# Minibinder design against a nuclear transport factor 2 family protein

The site on this target, a nuclear transport factor 2 family protein from Gammaproteobacteria, posed a problem of mixed chemistry. Aromatic and aliphatic side chains lay close to acidic, basic and neutral polar ones, so a binder had to cover greasy surface without stranding polar groups. All structures here were computed, and every change in binding reflects how a structure prediction model rated the interface, with nothing measured.

Target sequence: MTTRTLEQRISDLEDLSAIEQLRHRYWLALMDKKVDELLDCFAEDARLEYGFGIVLEGKAAIDEFFQGLLKAPDLIRQVPRGANRQITLIDPETAKGRWLVEVVVVRESQEKGTRIGVQYFEDYRKVAGHWRIATMKNDYLSFESVELKDGP

Starting binder, 64 residues: MTKKEIEEKAYKLLLEFMNISGPGVPYDFKDEMLKSDDVDEEEKELLRENFEIFKKQYLKIFGH

In silico complex, binder last:
């Protein structure tokens, strides 16, 4: 059963592309501080293991957290980048992903920027024809100070 | 103090501490702040009593 029809192979490529676009929408929504667009990336019952034992369950908890994060008065910008993705299709409506992520965060209250390395381990679910993040687990890898030309 | 006031104070204290010690203390910030001469006793007690709030504020500093 390793042979797939042409239609099945095209559908798999479309799903891989759609999941990649979902992650891009997430990171662009973060950078643009568009909380509603960020929330739309998650399944209604999404579960985020965000770090330090903090778990956000459901869109209400996720909303509260990201409203605070993105509306912090000192946040000037974040520049998130994802790379080295591995996306595994499990069945037509579920998939898993692993990403290496780098974020540069610039805050008015800090003299230097912060560069953070993190891995995401995720489950994706197709909901009404649209891929959503069902679970997300962060594994922090590195933290660096970044010199800013004119300060934050 | 209200929850909102604690959240705002925790956020500010964490940022000030990170300016002193650098950004590389994410899992040890409680122990590092409690040991630091740059954090006064009132601030240390606030951290001890409100550690779950401090954890959430710390994660918000990282973004992503």
């Amino acid at each position: 059963m390793t042979t797939r029809t042409l239609e099945q192979r095209i559908s798999d490529l479309e799903d891989l592309s759609a999941i990649e676009q979902l992650r891009h929408r997430y990171w662009l929504a973060l950078m643009d501080k568009k909380v509603d667009e960020l929330l739309d990336c998650f399944a209604e019952d999404a579960r985020l293991e965000y770090g330090f034992g903090i778990v956000l369950e459901g869109k209400a908890a996720i909303d509260e957290f990201f409203q605070g994060l993105l509306k912090a008065p000192d946040l000037i910008r974040q520049v998130p980048r994802g790379a080295n993705r591995q996306i595994t299709l499990i069945d037509p409506e579920t998939a898993k992903g692993r990403w290496l992520v780098e974020v540069v965060v610039v805050r008015e209250s800090q003299e230097k920027g912060t560069r953070i390395g993190v891995q995401y381990f995720e489950d994706y679910r197709k909901v009404a024809g649209h891929w959503r993040i069902a679970t997300m687990k962060n594994d922090y890898l590195s933290f660096e100070s970044v010199e800013l030309k004119d300060g934050p | 103090m209200t929850k909102k006031e604690i959240e705002e104070k925790a956020y500010k204290l964490l940022l000030e501490f990170m300016n002193i010690s650098g950004p590389g203390v994410p899992y040890d910030f409680k122990d590092e702040m409690l040991k630091s001469d740059d954090v006064d006793e009132e601030e240390k007690e606030l951290l001890r009593e409100n550690f779950e709030i401090f954890k959430k504020q710390y994660l918000k500093i990282f973004g992503h």

The starting binder could not be placed on the target with confidence. It served as the first baseline, meaning the best design so far, from which each new design was made and against which it was judged. All substitutions were in the binder, and residues belong to the binder unless marked as the target's.

Design 1. M18I+F62I+H64V left predicted binding essentially unchanged. The substitutions put β-branched hydrophobic residues in helix 1, helix 4 and the C-terminal loop. The binder still had no reliable placement, so no contacts could be compared, and the starting sequence remained the baseline.

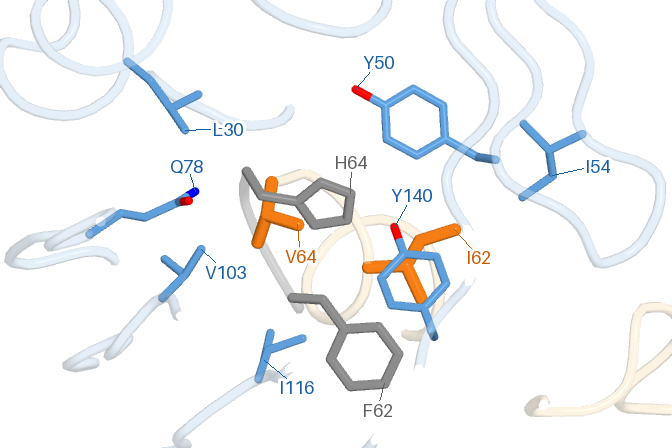
H64V and F62I near target Y50, I116 and Y140, with old side chains gray, new ones orange and target residues blue. The close-ups each come from a single predicted structure, whose polar contacts are dashed; the text counts only contacts that most of the models share.

Design 2. G24M+V25Q+F62Q greatly improved predicted binding. The binder now took up a defined position. In the loop before helix 2, Q25 lay against target F52 and F143, while M24 only grazed target F143. Q62, in helix 4, rested on target I116 and F143. Glutamine can lay its methylenes and flat amide against a ring while keeping a polar tip, which may have suited this surface, although no substitution could be credited alone. All three entered the baseline.

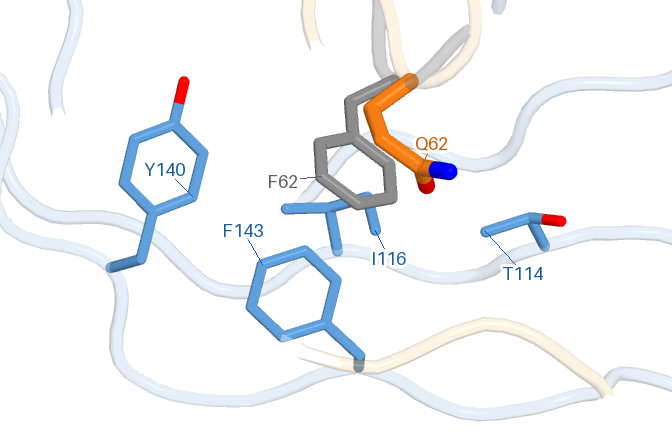
F62Q with target T114, I116, Y140 and F143.

Design 3. With L15T, predicted binding was sharply reduced. L15, in helix 1, had packed against target Q110 and hydrogen-bonded to it through the backbone. Threonine kept the bond but lost the packing, and a new contact between Y11 and target D74 did not compensate. The shorter side chain probably could not reach across, and it is also less favorable in a helix. L15 was retained.

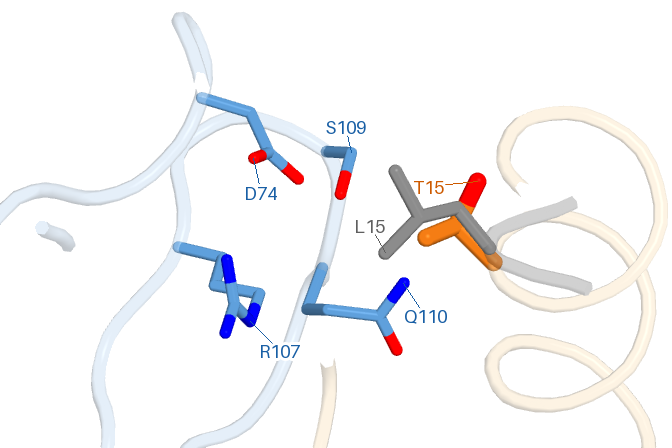
L15T beside target D74, R107, S109 and Q110.

Design 4. Y11E+M18Q+I61R was expected to hurt badly. In the baseline, Y11 touched target A72 and hydrogen-bonded to target R107, M18 leaned on target Q110, and I61 in helix 4 met target R107 through both packing and a backbone hydrogen bond. With all three made polar or charged, the model no longer settled on a placement. The damage could not be apportioned, and the design was dropped.

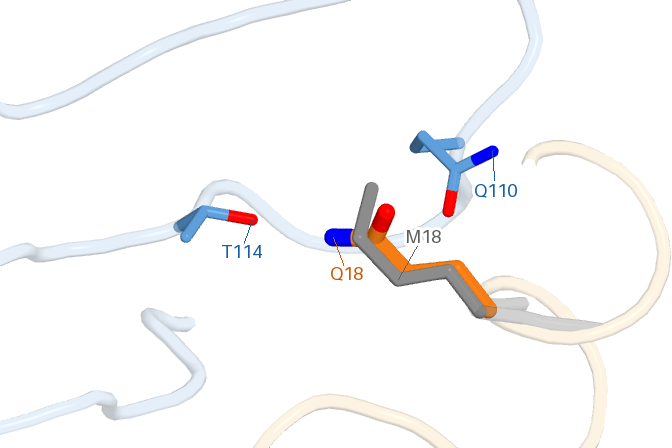
M18Q, overlaid on the baseline pose, with target Q110 and T114.

Design 5. Y11R alone cut predicted binding severely. The binder lost its defined position, and with it the helix 1 tyrosine's contacts with target A72 and R107. Arginine may have been repelled by target R107, but glutamate here had also been part of a poor design. A need for the neutral ring and its hydroxyl would fit both results. Y11 stayed.

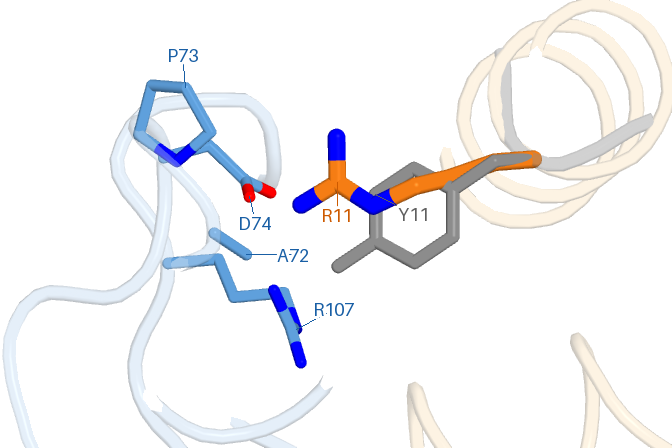
Y11R, overlaid on the baseline pose, near target A72, P73, D74 and R107.

Design 6. Q62R also brought a large reduction in predicted binding. Q62 had been seated on target I116 and F143, whereas the arginine variant could not be docked with confidence. A longer, charged side chain was presumably hard to accommodate against these hydrophobic strand residues, and glutamine was kept.

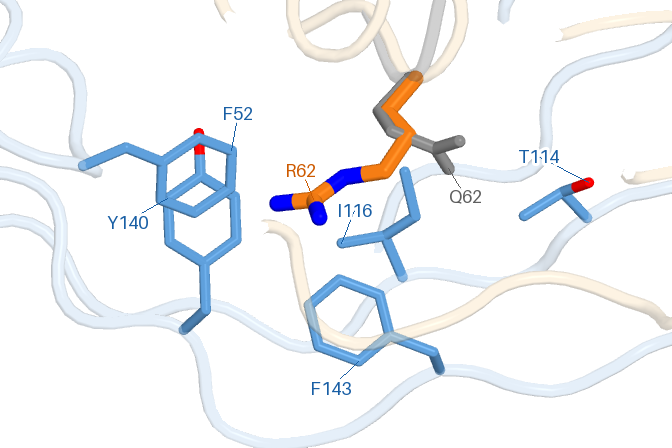
Q62R among target F52, T114, I116, Y140 and F143.

Design 7. Predicted binding fell steeply with L15R+I61S. R15 formed a salt bridge with target D74 and a hydrogen bond to target Q110, but it also pressed against the like-charged target R107. S61 kept the backbone bond to target R107 without the isoleucine's packing. M18 and N19 lost their packing on target Q110, and N19 lost its bond to the backbone of target E111. The salt bridge apparently could not pay for the disturbance along this loop, and neither substitution was kept.

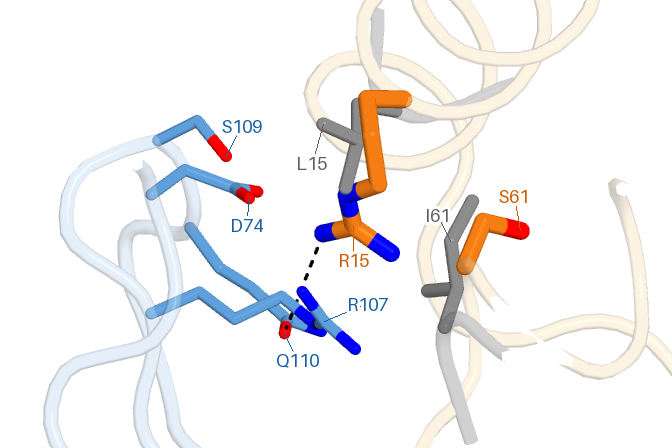
L15R and I61S with target D74, R107, S109 and Q110.

Design 8. K30F improved predicted binding. Neither lysine nor phenylalanine at this helix 2 position made a steady contact with the target, but nearby Y27 gained a hydrogen bond to the backbone of target F52. The effect seemed indirect, perhaps through better seating of helix 2. F30 joined the baseline.

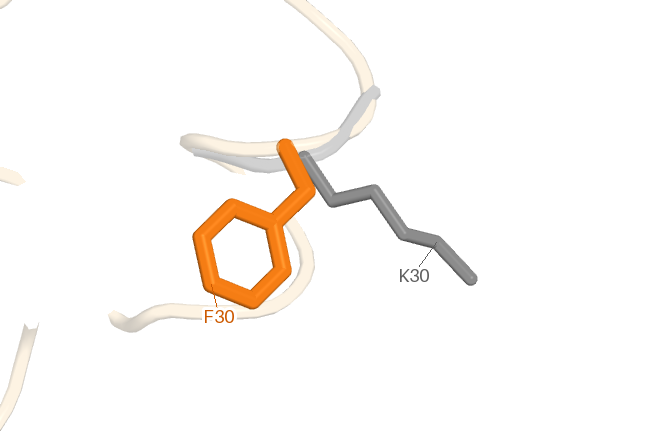
K30F, with no target residue close enough to be drawn.

Design 9. M18I, this time alone, reduced predicted binding. M18 had extended from helix 1 to target Q110 and T114, while isoleucine only brushed target Q110. Methionine's long, flexible chain probably spanned a gap that the branched residue could not. The same substitution had been present in design 1, where there was no defined interface to lose. M18 was retained.

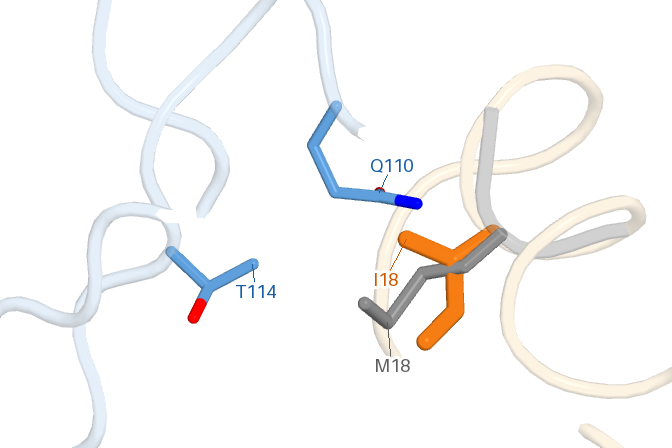
M18I next to target Q110 and T114.

Design 10. P26S+K56L was expected to hurt considerably. In helix 4, K56 had lain across target I54 and F65, and leucine reached only the latter. S26 still touched target F52, as proline had, but Q25 and Y27 lost their respective packing and hydrogen bond with that residue. Proline's rigidity may have been holding the start of helix 2 in register, though the two substitutions were not separated. Both were discarded.

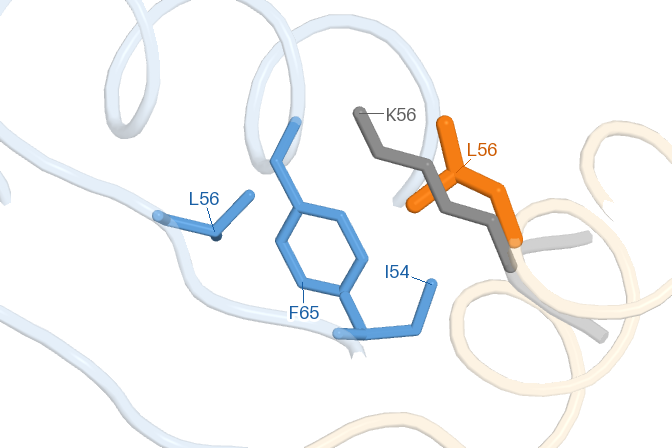
K56L facing target I54, L56 and F65.

Design 11. K56I+K60R was expected to help. Both sat in helix 4, and I56 preserved the lysine's packing on target I54 and F65. K60 had rested on target F65 and L69. R60 kept those contacts, added target G68, hydrogen-bonded to the backbone of target E64 and F65, and bonded through its own backbone to target R107. K3 also gained a salt bridge with target E64. A guanidinium group can donate to several carbonyls at once, making R60 the likelier contributor, but it was not tested alone. The pair was carried forward.

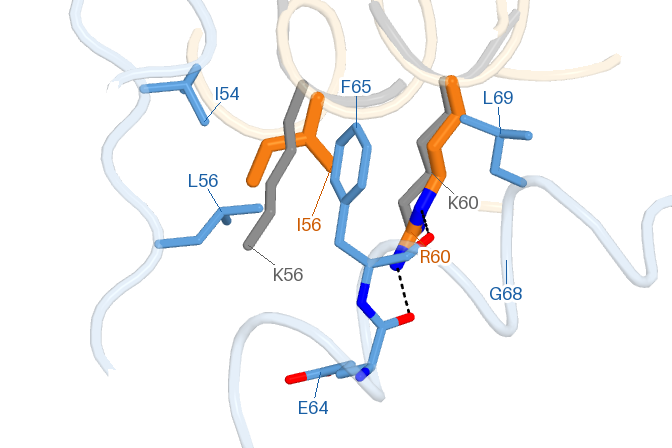
K60R and K56I with target I54, E64, F65, G68 and L69.

Design 12. Under Q25S+L59F+R60E, predicted binding was greatly reduced. S25 kept target F143 but no longer reached target F52. In helix 4, L59 had nestled among target Y50, F52, I54 and F65, and the bulkier F59 traded target F52 for G51 and Y140. E60 still packed on the target helix but, as a carboxylate, could not replace arginine's hydrogen bonds to its backbone. Any of these changes could have contributed, and the baseline stood.

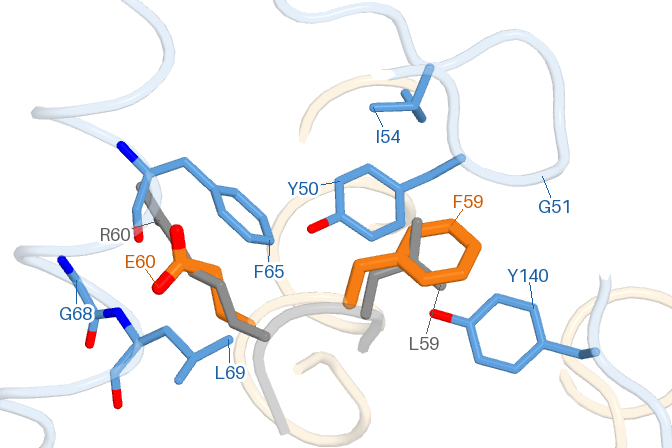
L59F and R60E near target Y50, G51, I54, F65, L69 and Y140.

Design 13. I61D caused a steep drop in predicted binding. I61 had made a backbone hydrogen bond to target R107, and an acid beside that arginine might have looked attractive, yet the binder lost its defined placement. Aspartate is a poor helix former and costly to bury, and either property could have disturbed the backbone contact. Isoleucine was kept.

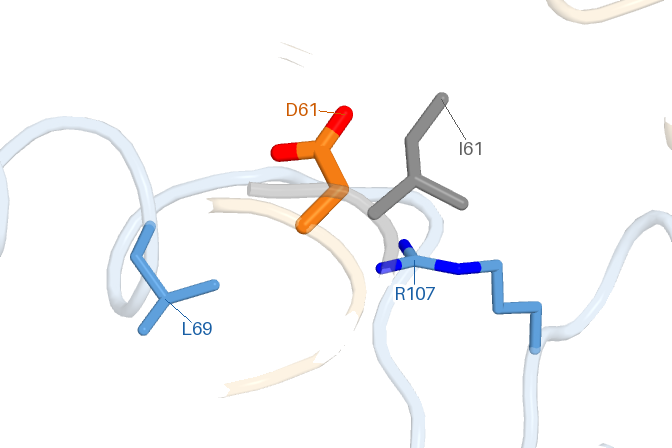
I61D between target L69 and R107.

Design 14. Y27S+L59F+R60A weakened predicted binding markedly. S27 touched target F52 but lacked the tyrosine's hydrogen bond to its backbone. A60 gave up the bonds to target E64 and F65 and the packing on target G68 and L69. F59 kept all of leucine's partners and added target G51 and Y140. Its wider contact did not rescue the design, though its own effect was unclear because R60 had again been replaced. Nothing was carried forward.

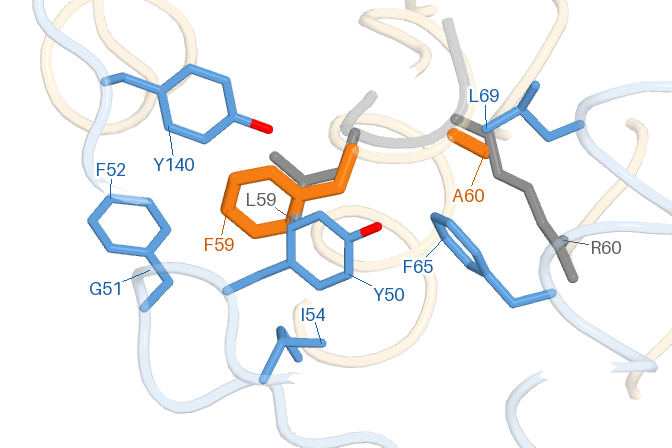
L59F and R60A with target Y50, F52, I54, F65, L69 and Y140.

Design 15. Y27L+I61L+G63L was expected to hurt substantially. L27, having no hydroxyl, lost the bond to the backbone of target F52. L61 kept its backbone bond to target R107 and added packing there. In the C-terminal loop, G63 had only skimmed target Y50, L69, Q78 and V105, whereas leucine pressed on target L69 and Q78. Elsewhere, P23, Q25 and I56 each lost a contact, suggesting that added bulk may have shifted the binder. The baseline was unchanged.

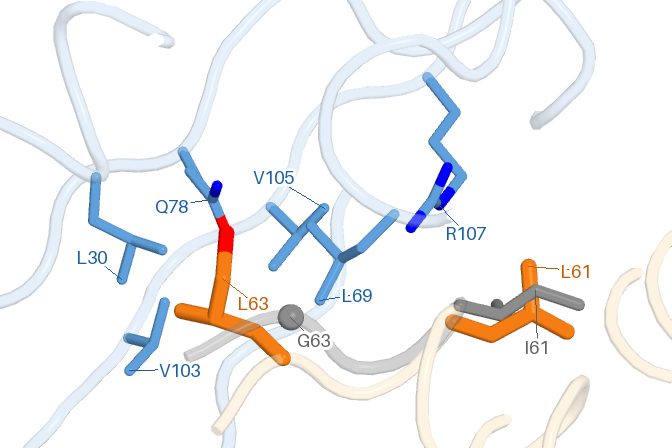
G63L and I61L near target L30, L69, Q78, V105 and R107.

Design 16. Predicted binding was much reduced by Q25V+R60K+Q62Y. V25 lost target F52. K60 kept the positive charge but neither the bonds to the backbone of target E64 and F65 nor the packing on target L69, and the salt bridge from K3 disappeared. Y62 retained glutamine's partners and added target T114 and a backbone hydrogen bond with target Y140. These gains apparently did not offset the losses, and the design was set aside.

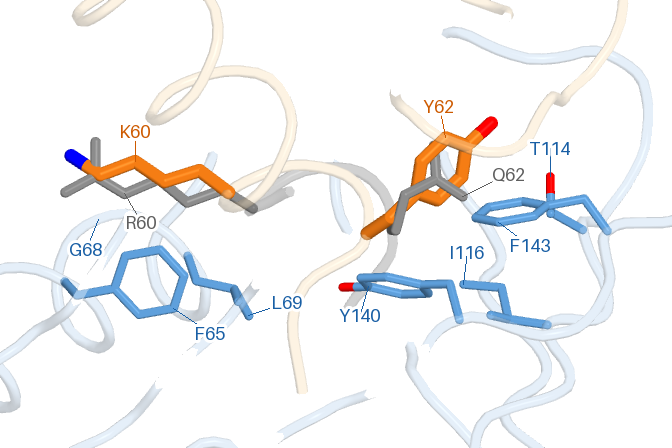
R60K and Q62Y with target F65, G68, L69, T114, I116, Y140 and F143.

Design 17. Q25L+P26A reduced predicted binding. L25 still lay on target F52 and F143, and A26 on target F52, so the local contacts did not explain the result. Farther away, Q62 slipped off target F143 and H64 off target I116. Losing the proline may have loosened the fit, as suspected in design 10. Q25 and P26 both stayed.

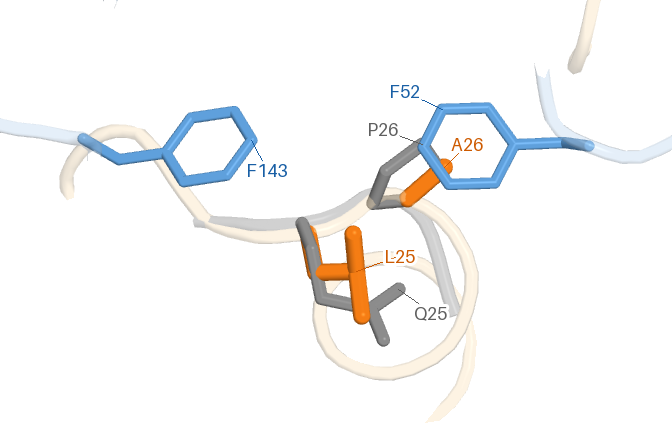
Q25L and P26A against target F52 and F143.

Design 18. K3W left predicted binding about the same. K3, at the start of helix 1, had formed a salt bridge with target E64, and tryptophan found no lasting partner. The bridge therefore seemed to add little, as is common for ion pairs at an interface's edge. The substitution was not adopted.

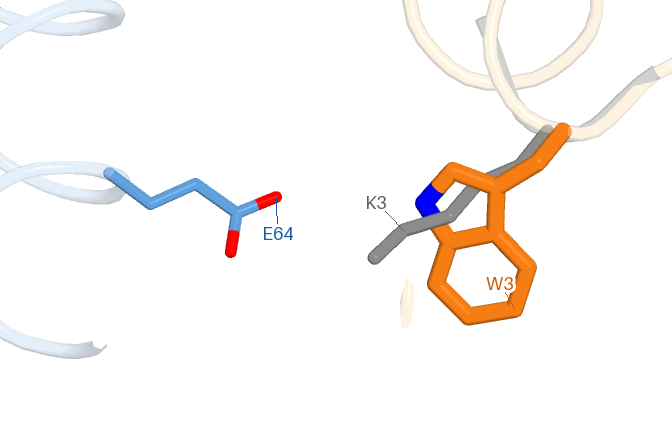
K3W near target E64.

The best binder overall was design 11, which carried G24M+V25Q+K30F+K56I+K60R+F62Q and had a confidently modelled interface, with predicted binding greatly improved over the start.

Final binder: MTKKEIEEKAYKLLLEFMNISGPMQPYDFFDEMLKSDDVDEEEKELLRENFEIFKIQYLRIQGH

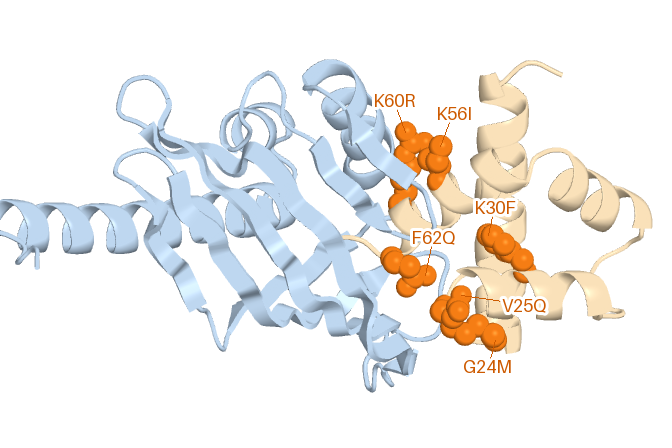
The final complex, with the target pale blue, the binder pale orange and side chains that differ from the start as orange spheres.

The predictions favored an interface centered on helix 4 and the tail. I56 and L59 supplied aliphatic packing on target I54 and F65, and arginine at 60 bonded to the target helix backbone. Isoleucine was preferred at 61, beside target R107, and neutral glutamine at 62, over target I116 and F143. After a small G63, H64 sat among target Y50, V103, I116 and V118 and hydrogen-bonded to target Y120 and Y140, although it was never varied in a docked baseline.

On the flanks, the predictions favored tyrosine at 11 for target A72, D74 and R107, and the reach of leucine at 15 and methionine at 18 near target Q110. Q25, P26 and Y27 together covered target F52, with phenylalanine at 30 apparently helping indirectly, while position 3 tolerated change. The predictions argued against charges at 11, 61 and 62 and against short β-branched residues at 15 and 18. They also disfavored designs that gained packing or a salt bridge while giving up hydrogen bonds to the target's backbone.